Biochemist: The target is a Bet v I/Major latex protein domain-containing protein from Lithospermum erythrorhizon.

Target sequence: MGLRGKESKQIEIKCDDNLFFEVLRYGLSHVSKLSPETIQGCDLVEGQWGAVGCVICWNFNCDGKENVAKEMISVIDEKNRLMEFKVIEGDMMKAYKSFVSTFQSANNTVTWTIEYEKTNENVPNPTSLLELLAKITRDIDINHQAIPGLAANN

Starting minibinder: MSEFFEFLSEEELEEINREMNKVRRTLFFGYLDVQEELEKAKEEGDEEAAREQERLKREIARALREFKKLRKEFKAEAREVRRARRR

Co-folded model of the target and the binder:
């Protein structure tokens, strides 16, 4: 039971994997409308939407508590529909020395993986943050399905 | 196999695909923006604005459906060109 941990969660989606990835890459500014219970704000602080190195400030709700965090997009792998987000600032850094989340979409399945190192042994595992990512994913998928021409059409 | 597709390089086929994905996400984002404006119009009791946003919403949905047909055709043609080149 070290301070380092890794957790993953898979979410089945009905939307096309490529479109879902495009929305995540270029449409993060719309997430507060797609998943308003989880995300209340999403502001570009540095860089450009859809580019490696951009920094996004998130205002989000996790377990009924408001949080602010800055994340940098550290990896974009178009071929594998994969994106890596690194927390670089915010209250989360009091609990975690490092926190990295990785999105990947394939075969109508989104996989979120979080890798972290806790600041101390009393910090609980961040399962609620992984569940928050899962809820955001489902909310995006539901909104896609409501629009003719965007549903999975494999 | 379309004669036009036979002259496209692999790089050109990939570029067309990227442009089509850009169109798809742009239309999706536009649909979300129209939905938001529609909700605002309803909350304000602006019936004329609400009708206009409903119309735009339908037009974007129509464009998405038509674009889906175009994408399927492109993907089928690209697949045939790639198969023929392996011979």
């Amino acid at each position: 039971m070290g301070l380092r941990g890794k957790e993953s969660k898979q979410i089945e989606i009905k939307c096309d994997d490529n479109l879902f990835f495009e929305v995540l890459r270029y449409g993060l500014s719309h997430v507060s409308k797609l998943s308003p219970e989880t995300i209340q704000g999403c502001d570009l602080v540095e860089g450009q939407w859809g580019a490696v190195g951009c920094v996004i400030c998130w205002n989000f709700n996790c377990d009924g508590k408001e949080n602010v965090a800055k994340e940098m997009i550290s990896v974009i792998d178009e071929k594998n529909r994969l994106m890596e987000f690194k927390v670089i600032e915010g209250d989360m850094m009091k609990a975690y020395k490092s926190f990295v989340s990785t999105f990947q979409s394939a075969n109508n399945t989104v996989t979120w993986t979080i890798e972290y190192e806790k600041t101390n042994e009393n910090v609980p595992n961040p399962t609620s943050l992984l569940e928050l990512l899962a809820k955001i994913t489902r909310d995006i998928d539901i909104n896609h399905q409501a629009i003719p021409g965007l549903a999975a059409n494999n | 196999m379309s004669e036009f597709f036979e002259f496209l390089s692999e790089e050109e086929l990939e570029e067309i695909n990227r442009e089509m994905n850009k169109v798809r996400r742009t239309l999706f984002f536009g649909y979300l923006d129209v939905q938001e404006e529609l909700e605002k119009a309803k909350e304000e009791g602006d019936e004329e604005a609400a009708r206009e946003q409903e119309r735009l919403k339908r037009e974007i949905a129509r464009a998405l459906r038509e674009f889906k047909k175009l994408r399927k055709e492109f993907k089928a043609e690209a697949r045939e060109v790639r198969r023929a080149r392996r011979r």

Structural biologist: Every structure here, and every verdict on whether a change helps, harms or maintains binding, is computed rather than measured.

Biochemist: What does D to Q at binder position 33 do?

Structural biologist: Predicted affinity stays about level. D33 only grazes the target's H30, and glutamine finds no lasting partner, though binder R71 gains a salt bridge to target D16. The starting design remains the template, the best so far.

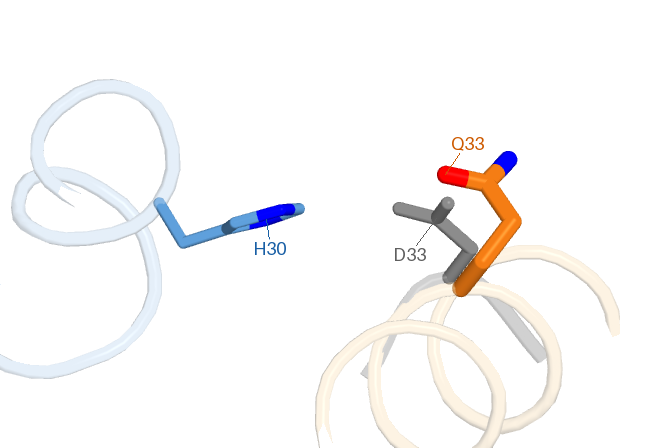
D to Q at position 33 beside target H30, with the old side chain gray, the new one orange and the target blue. Here and below, any dashes link polar atoms that lie close in one sampled model; the description keeps to bonds found in a majority of the models.

Biochemist: And N to Q at position 21 with R to K at position 25?

Structural biologist: Computed binding hardly moves, so the template stays. Lysine preserves the positive charge and the salt bridge to target E22. The longer Q21 hydrogen-bonds to target D16 and rests against N18 and L19, but binder R24 loses its bridge to D16, perhaps offsetting that gain.

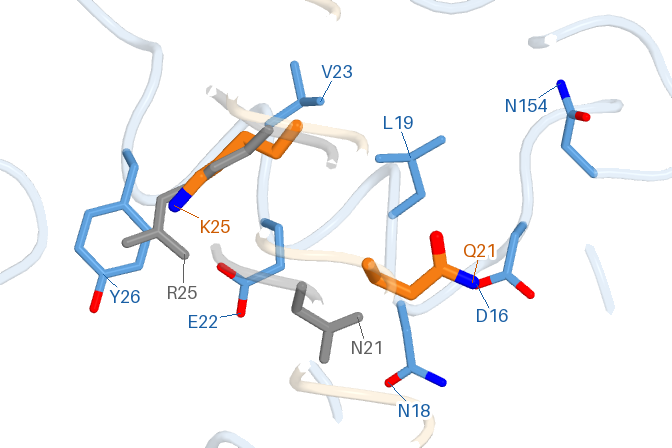
R to K at position 25 and N to Q at position 21, with target D16, N18, L19 and E22.

Biochemist: What about N to S at position 21 with F to H at position 29?

Structural biologist: Predicted affinity falls sharply, and the pair is dropped. F29 lies against target V23, Y26, G27 and H30, a patch that may suit polar histidine poorly. But the mutant has no reliable bound model, and serine could share the blame.

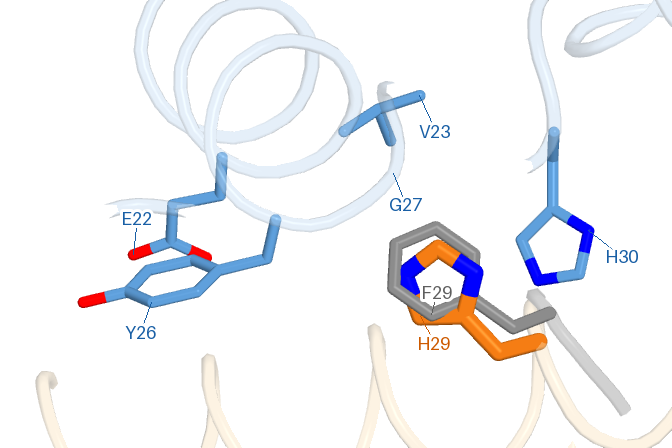
F to H at position 29, with target V23, Y26, G27 and H30.

Biochemist: How does K to N at position 68 fare?

Structural biologist: The predicted effect is neutral, leaving the template as it is. Lysine leans on target G149 and N153, whereas asparagine hydrogen-bonds to the G149 backbone, apparently an even trade.

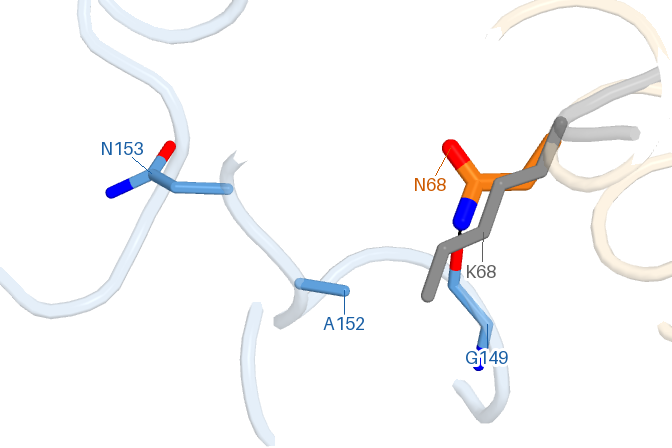
K to N at position 68, near target G149 and N153.

Biochemist: And L to T at position 32?

Structural biologist: Computed binding holds steady, so leucine stays. The smaller threonine keeps contact with target L34 but loses H30. Binder D33 gains a hydrogen bond to that histidine, which may compensate.

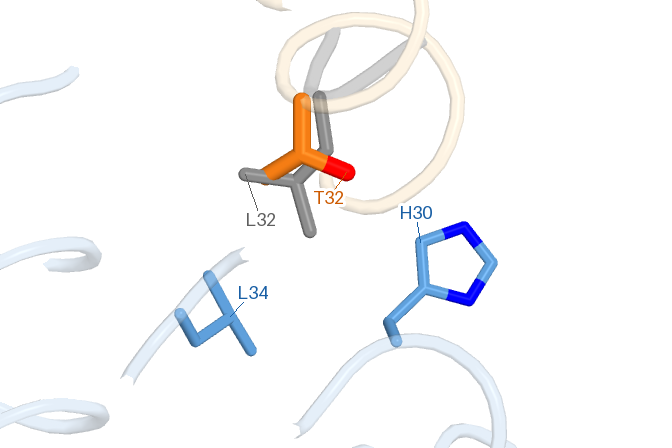
L to T at position 32, with target H30 and L34.

Biochemist: What comes of L to I at position 32 with A to G at position 61?

Structural biologist: The pair is predicted to boost binding and becomes the template. Isoleucine retains target H30 and L34 and adds K33 and I147, while position 61 only skims target P148 either way. Binder D33 and K68 also gain hydrogen bonds. A snugger hydrophobic fit at 32 is plausible, although neither change is tested alone.

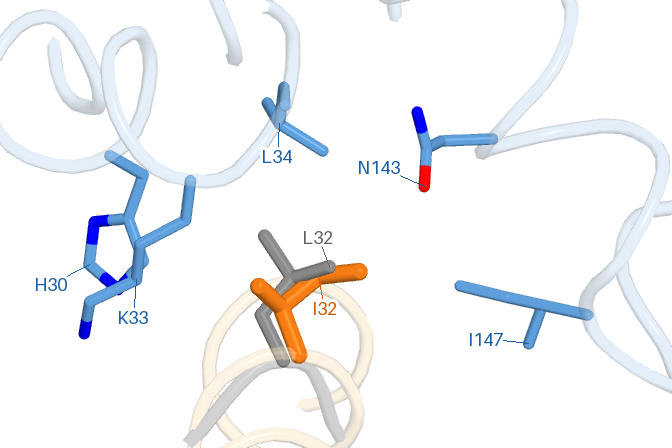
L to I at position 32, among target H30, K33, L34 and I147.

Biochemist: What about I to M at position 32 with L to K at position 64?

Structural biologist: Computed binding goes down steeply, and neither change is kept. The mutant cannot be placed on the target with confidence. Methionine may disturb isoleucine's fit, or lysine's charge may be unwelcome where L64 meets target G149 and L150.

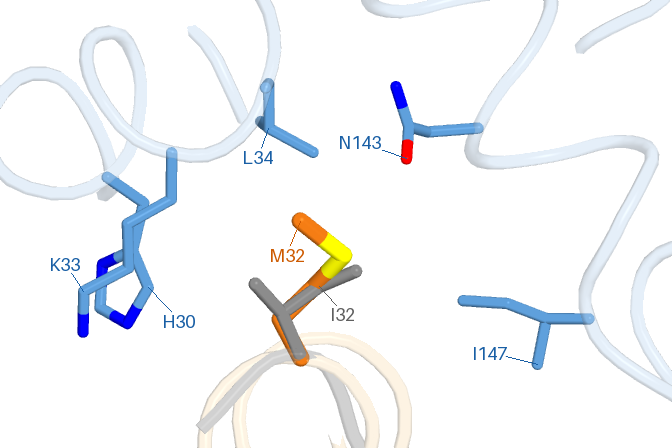
I to M at position 32, overlaid on the template's pose, with target H30, K33, L34 and I147.

Biochemist: And L to D at position 64?

Structural biologist: The predicted effect is strongly negative, so L64 stays. Aspartate loses leucine's contacts with target G149 and L150, and binder R24 lets go of target D16 and L150. A short, charged side chain seems unable to replace this hydrophobic packing.

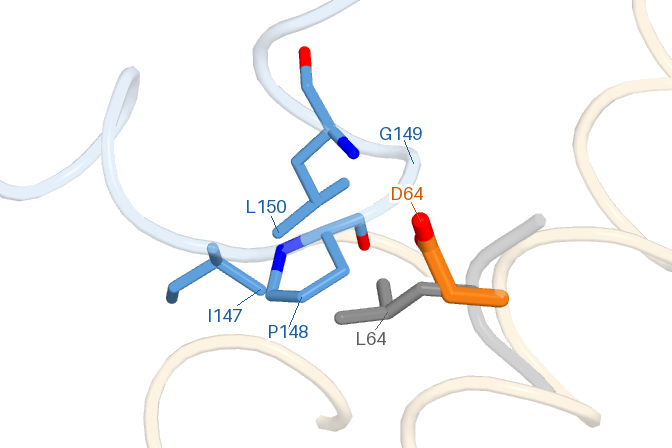
L to D at position 64, beside target G149 and L150.

Biochemist: How about R to H at position 25 with Y to W at position 31?

Structural biologist: This mutant is predicted to diminish binding greatly and is set aside. With no trustworthy pose, the cause is uncertain. Histidine probably cannot maintain arginine's salt bridge to target E22, and tryptophan might crowd target I147 and P148, where tyrosine sits.

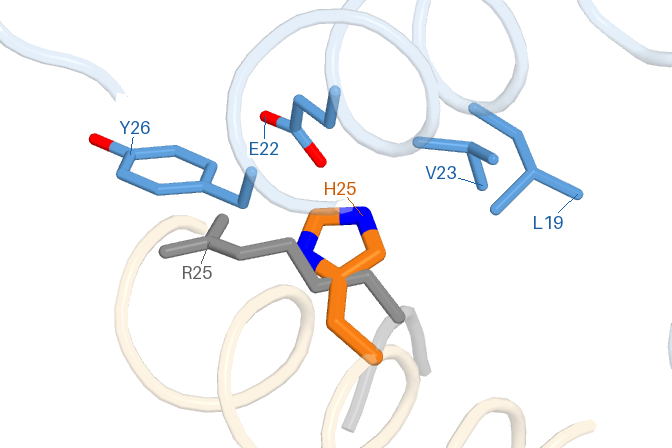
R to H at position 25, with target E22, V23 and Y26.

Biochemist: What does F to L at position 29 do?

Structural biologist: Predicted affinity rises, making this the template. Leucine keeps target G27 and H30 but gives up V23 and Y26, while binder R25 now reaches V23 and binder N21 shifts onto target N18 and L19. A smaller hydrophobic residue may let the helix settle better, though the contacts alone don't explain the gain.

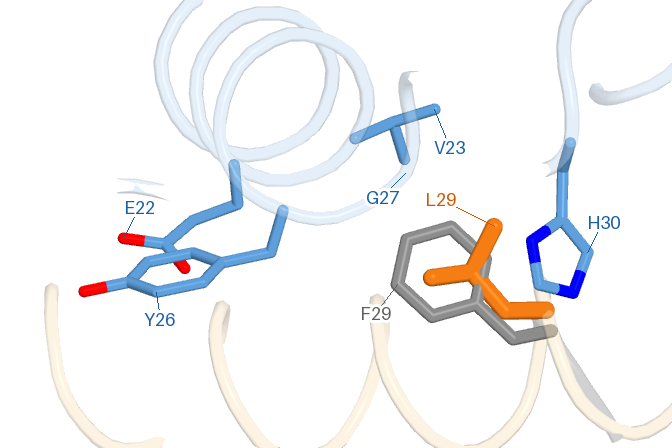
F to L at position 29, with target V23, Y26, G27 and H30.

Biochemist: And K to A at position 68 with K to R at position 72?

Structural biologist: Computed binding goes up, and both enter the template. Position 68 moves from target G149 to N154, and R72 hydrogen-bonds to N154, whereas K72 has no stable partner. Binder N21 also gains hydrogen bonds to target D16 and N18. Alanine may make room for the target's tail while arginine holds it, but their contributions cannot be separated.

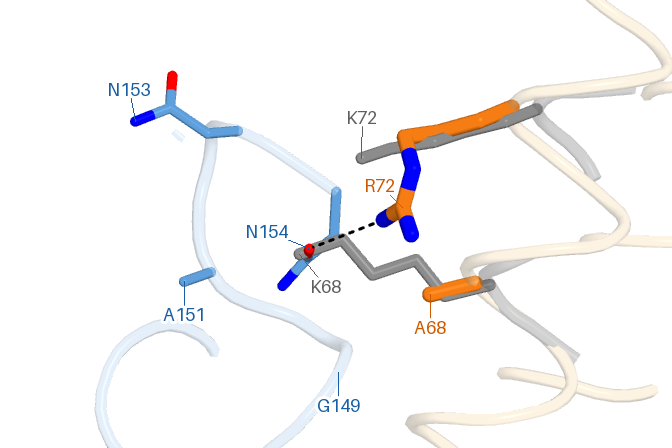
K to A at position 68 and K to R at position 72, near target G149 and N154.

Biochemist: What about R to K at position 18 with R to E at position 65?

Structural biologist: Predicted affinity is essentially unchanged, and the template stands. Either residue at 18 merely brushes target N18 and E78. Position 65 touches target P148 despite the charge reversal, suggesting that charge matters little there.

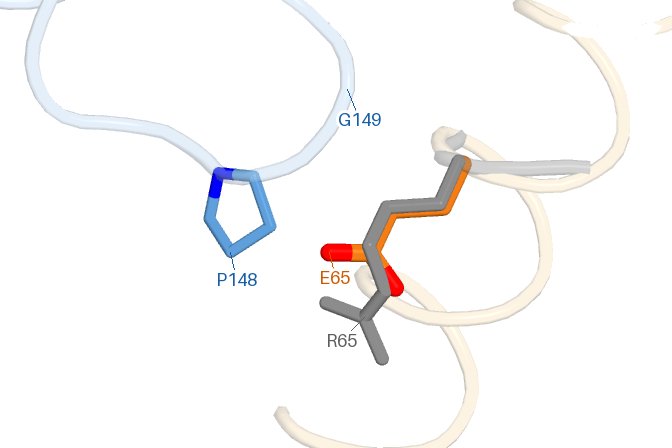
R to E at position 65, beside target P148 and G149.

Biochemist: How do K to G at position 22 and R to T at position 25 fare?

Structural biologist: They are predicted to diminish binding and are left behind. Threonine still touches target E22 and V23 but loses Y26 and the E22 salt bridge, and binder N21 loses its hydrogen bonds. Position 22 makes little contact either way, though glycine could loosen the helix.

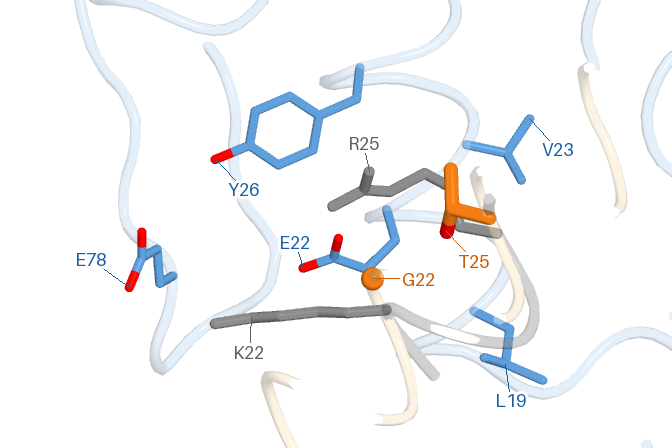
R to T at position 25 and K to G at position 22, with target E22, V23, Y26 and E78.

Biochemist: And N to Q at position 21 with L to R at position 64?

Structural biologist: The predicted effect is negative, so the template holds. Q21 lacks asparagine's hydrogen bonds to target D16 and N18. R64 reaches target I147 and L150, but binder R24 and F28 both lose L150, so arginine may disrupt that cluster. Either change could be responsible.

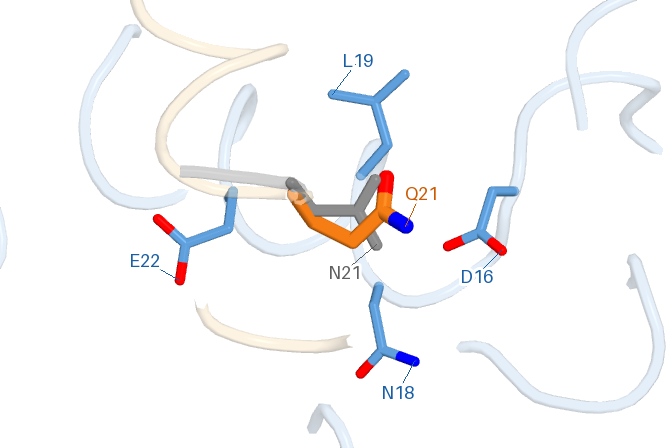
N to Q at position 21, with target D16, N18 and L19.

Biochemist: What about F to V at position 28 with E to D at position 36?

Structural biologist: Predicted affinity falls, and neither is adopted. Valine keeps target V23 and L150 and adds L19, but loses L34, N143, H144 and I147. D36 preserves the salt bridge to target K33, so the missing ring is the likelier cause, though unproven.

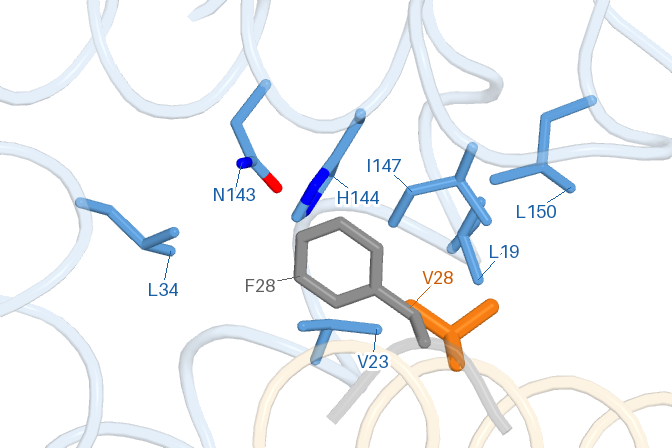
F to V at position 28, among target V23, L34, N143, H144, I147 and L150.

Biochemist: Which design is best overall?

Structural biologist: The one carrying L29, I32, G61, A68 and R72. Its predicted binding is far better than the starting design's, and its interface is modelled with confidence.

Final sequence: MSEFFEFLSEEELEEINREMNKVRRTLFLGYIDVQEELEKAKEEGDEEAAREQERLKREIGRALREFAKLRREFKAEAREVRRARRR

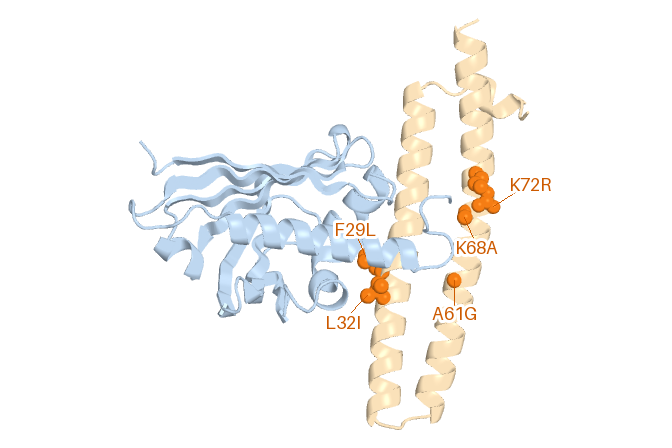
The final complex, with the target pale blue, the binder pale orange and side chains that differ from the start as orange spheres.

Biochemist: So what does this target want from a binder?

Structural biologist: The predictions favor a hydrophobic stripe on the binder's second helix: a large ring at 28 spanning target V23, L34 and I147, leucine at 29 against G27 and H30, and probably isoleucine at 32. Polar partners flank it: asparagine at 21 for target D16 and N18, arginine or lysine at 25 for target E22, and an acid at 36 for target K33.

On the third helix, they favor leucine at 64 against target L150, and alanine at 68 together with arginine at 72 beside target N154. Positions 18, 33 and 65 appear tolerant of the changes tried.

The clearest thing to avoid is aspartate at 64. Positive charge there, histidine or threonine at 25, valine at 28, histidine at 29 and tryptophan at 31 also accompany weaker predicted binding, but those warnings are less certain because each comes from a paired change.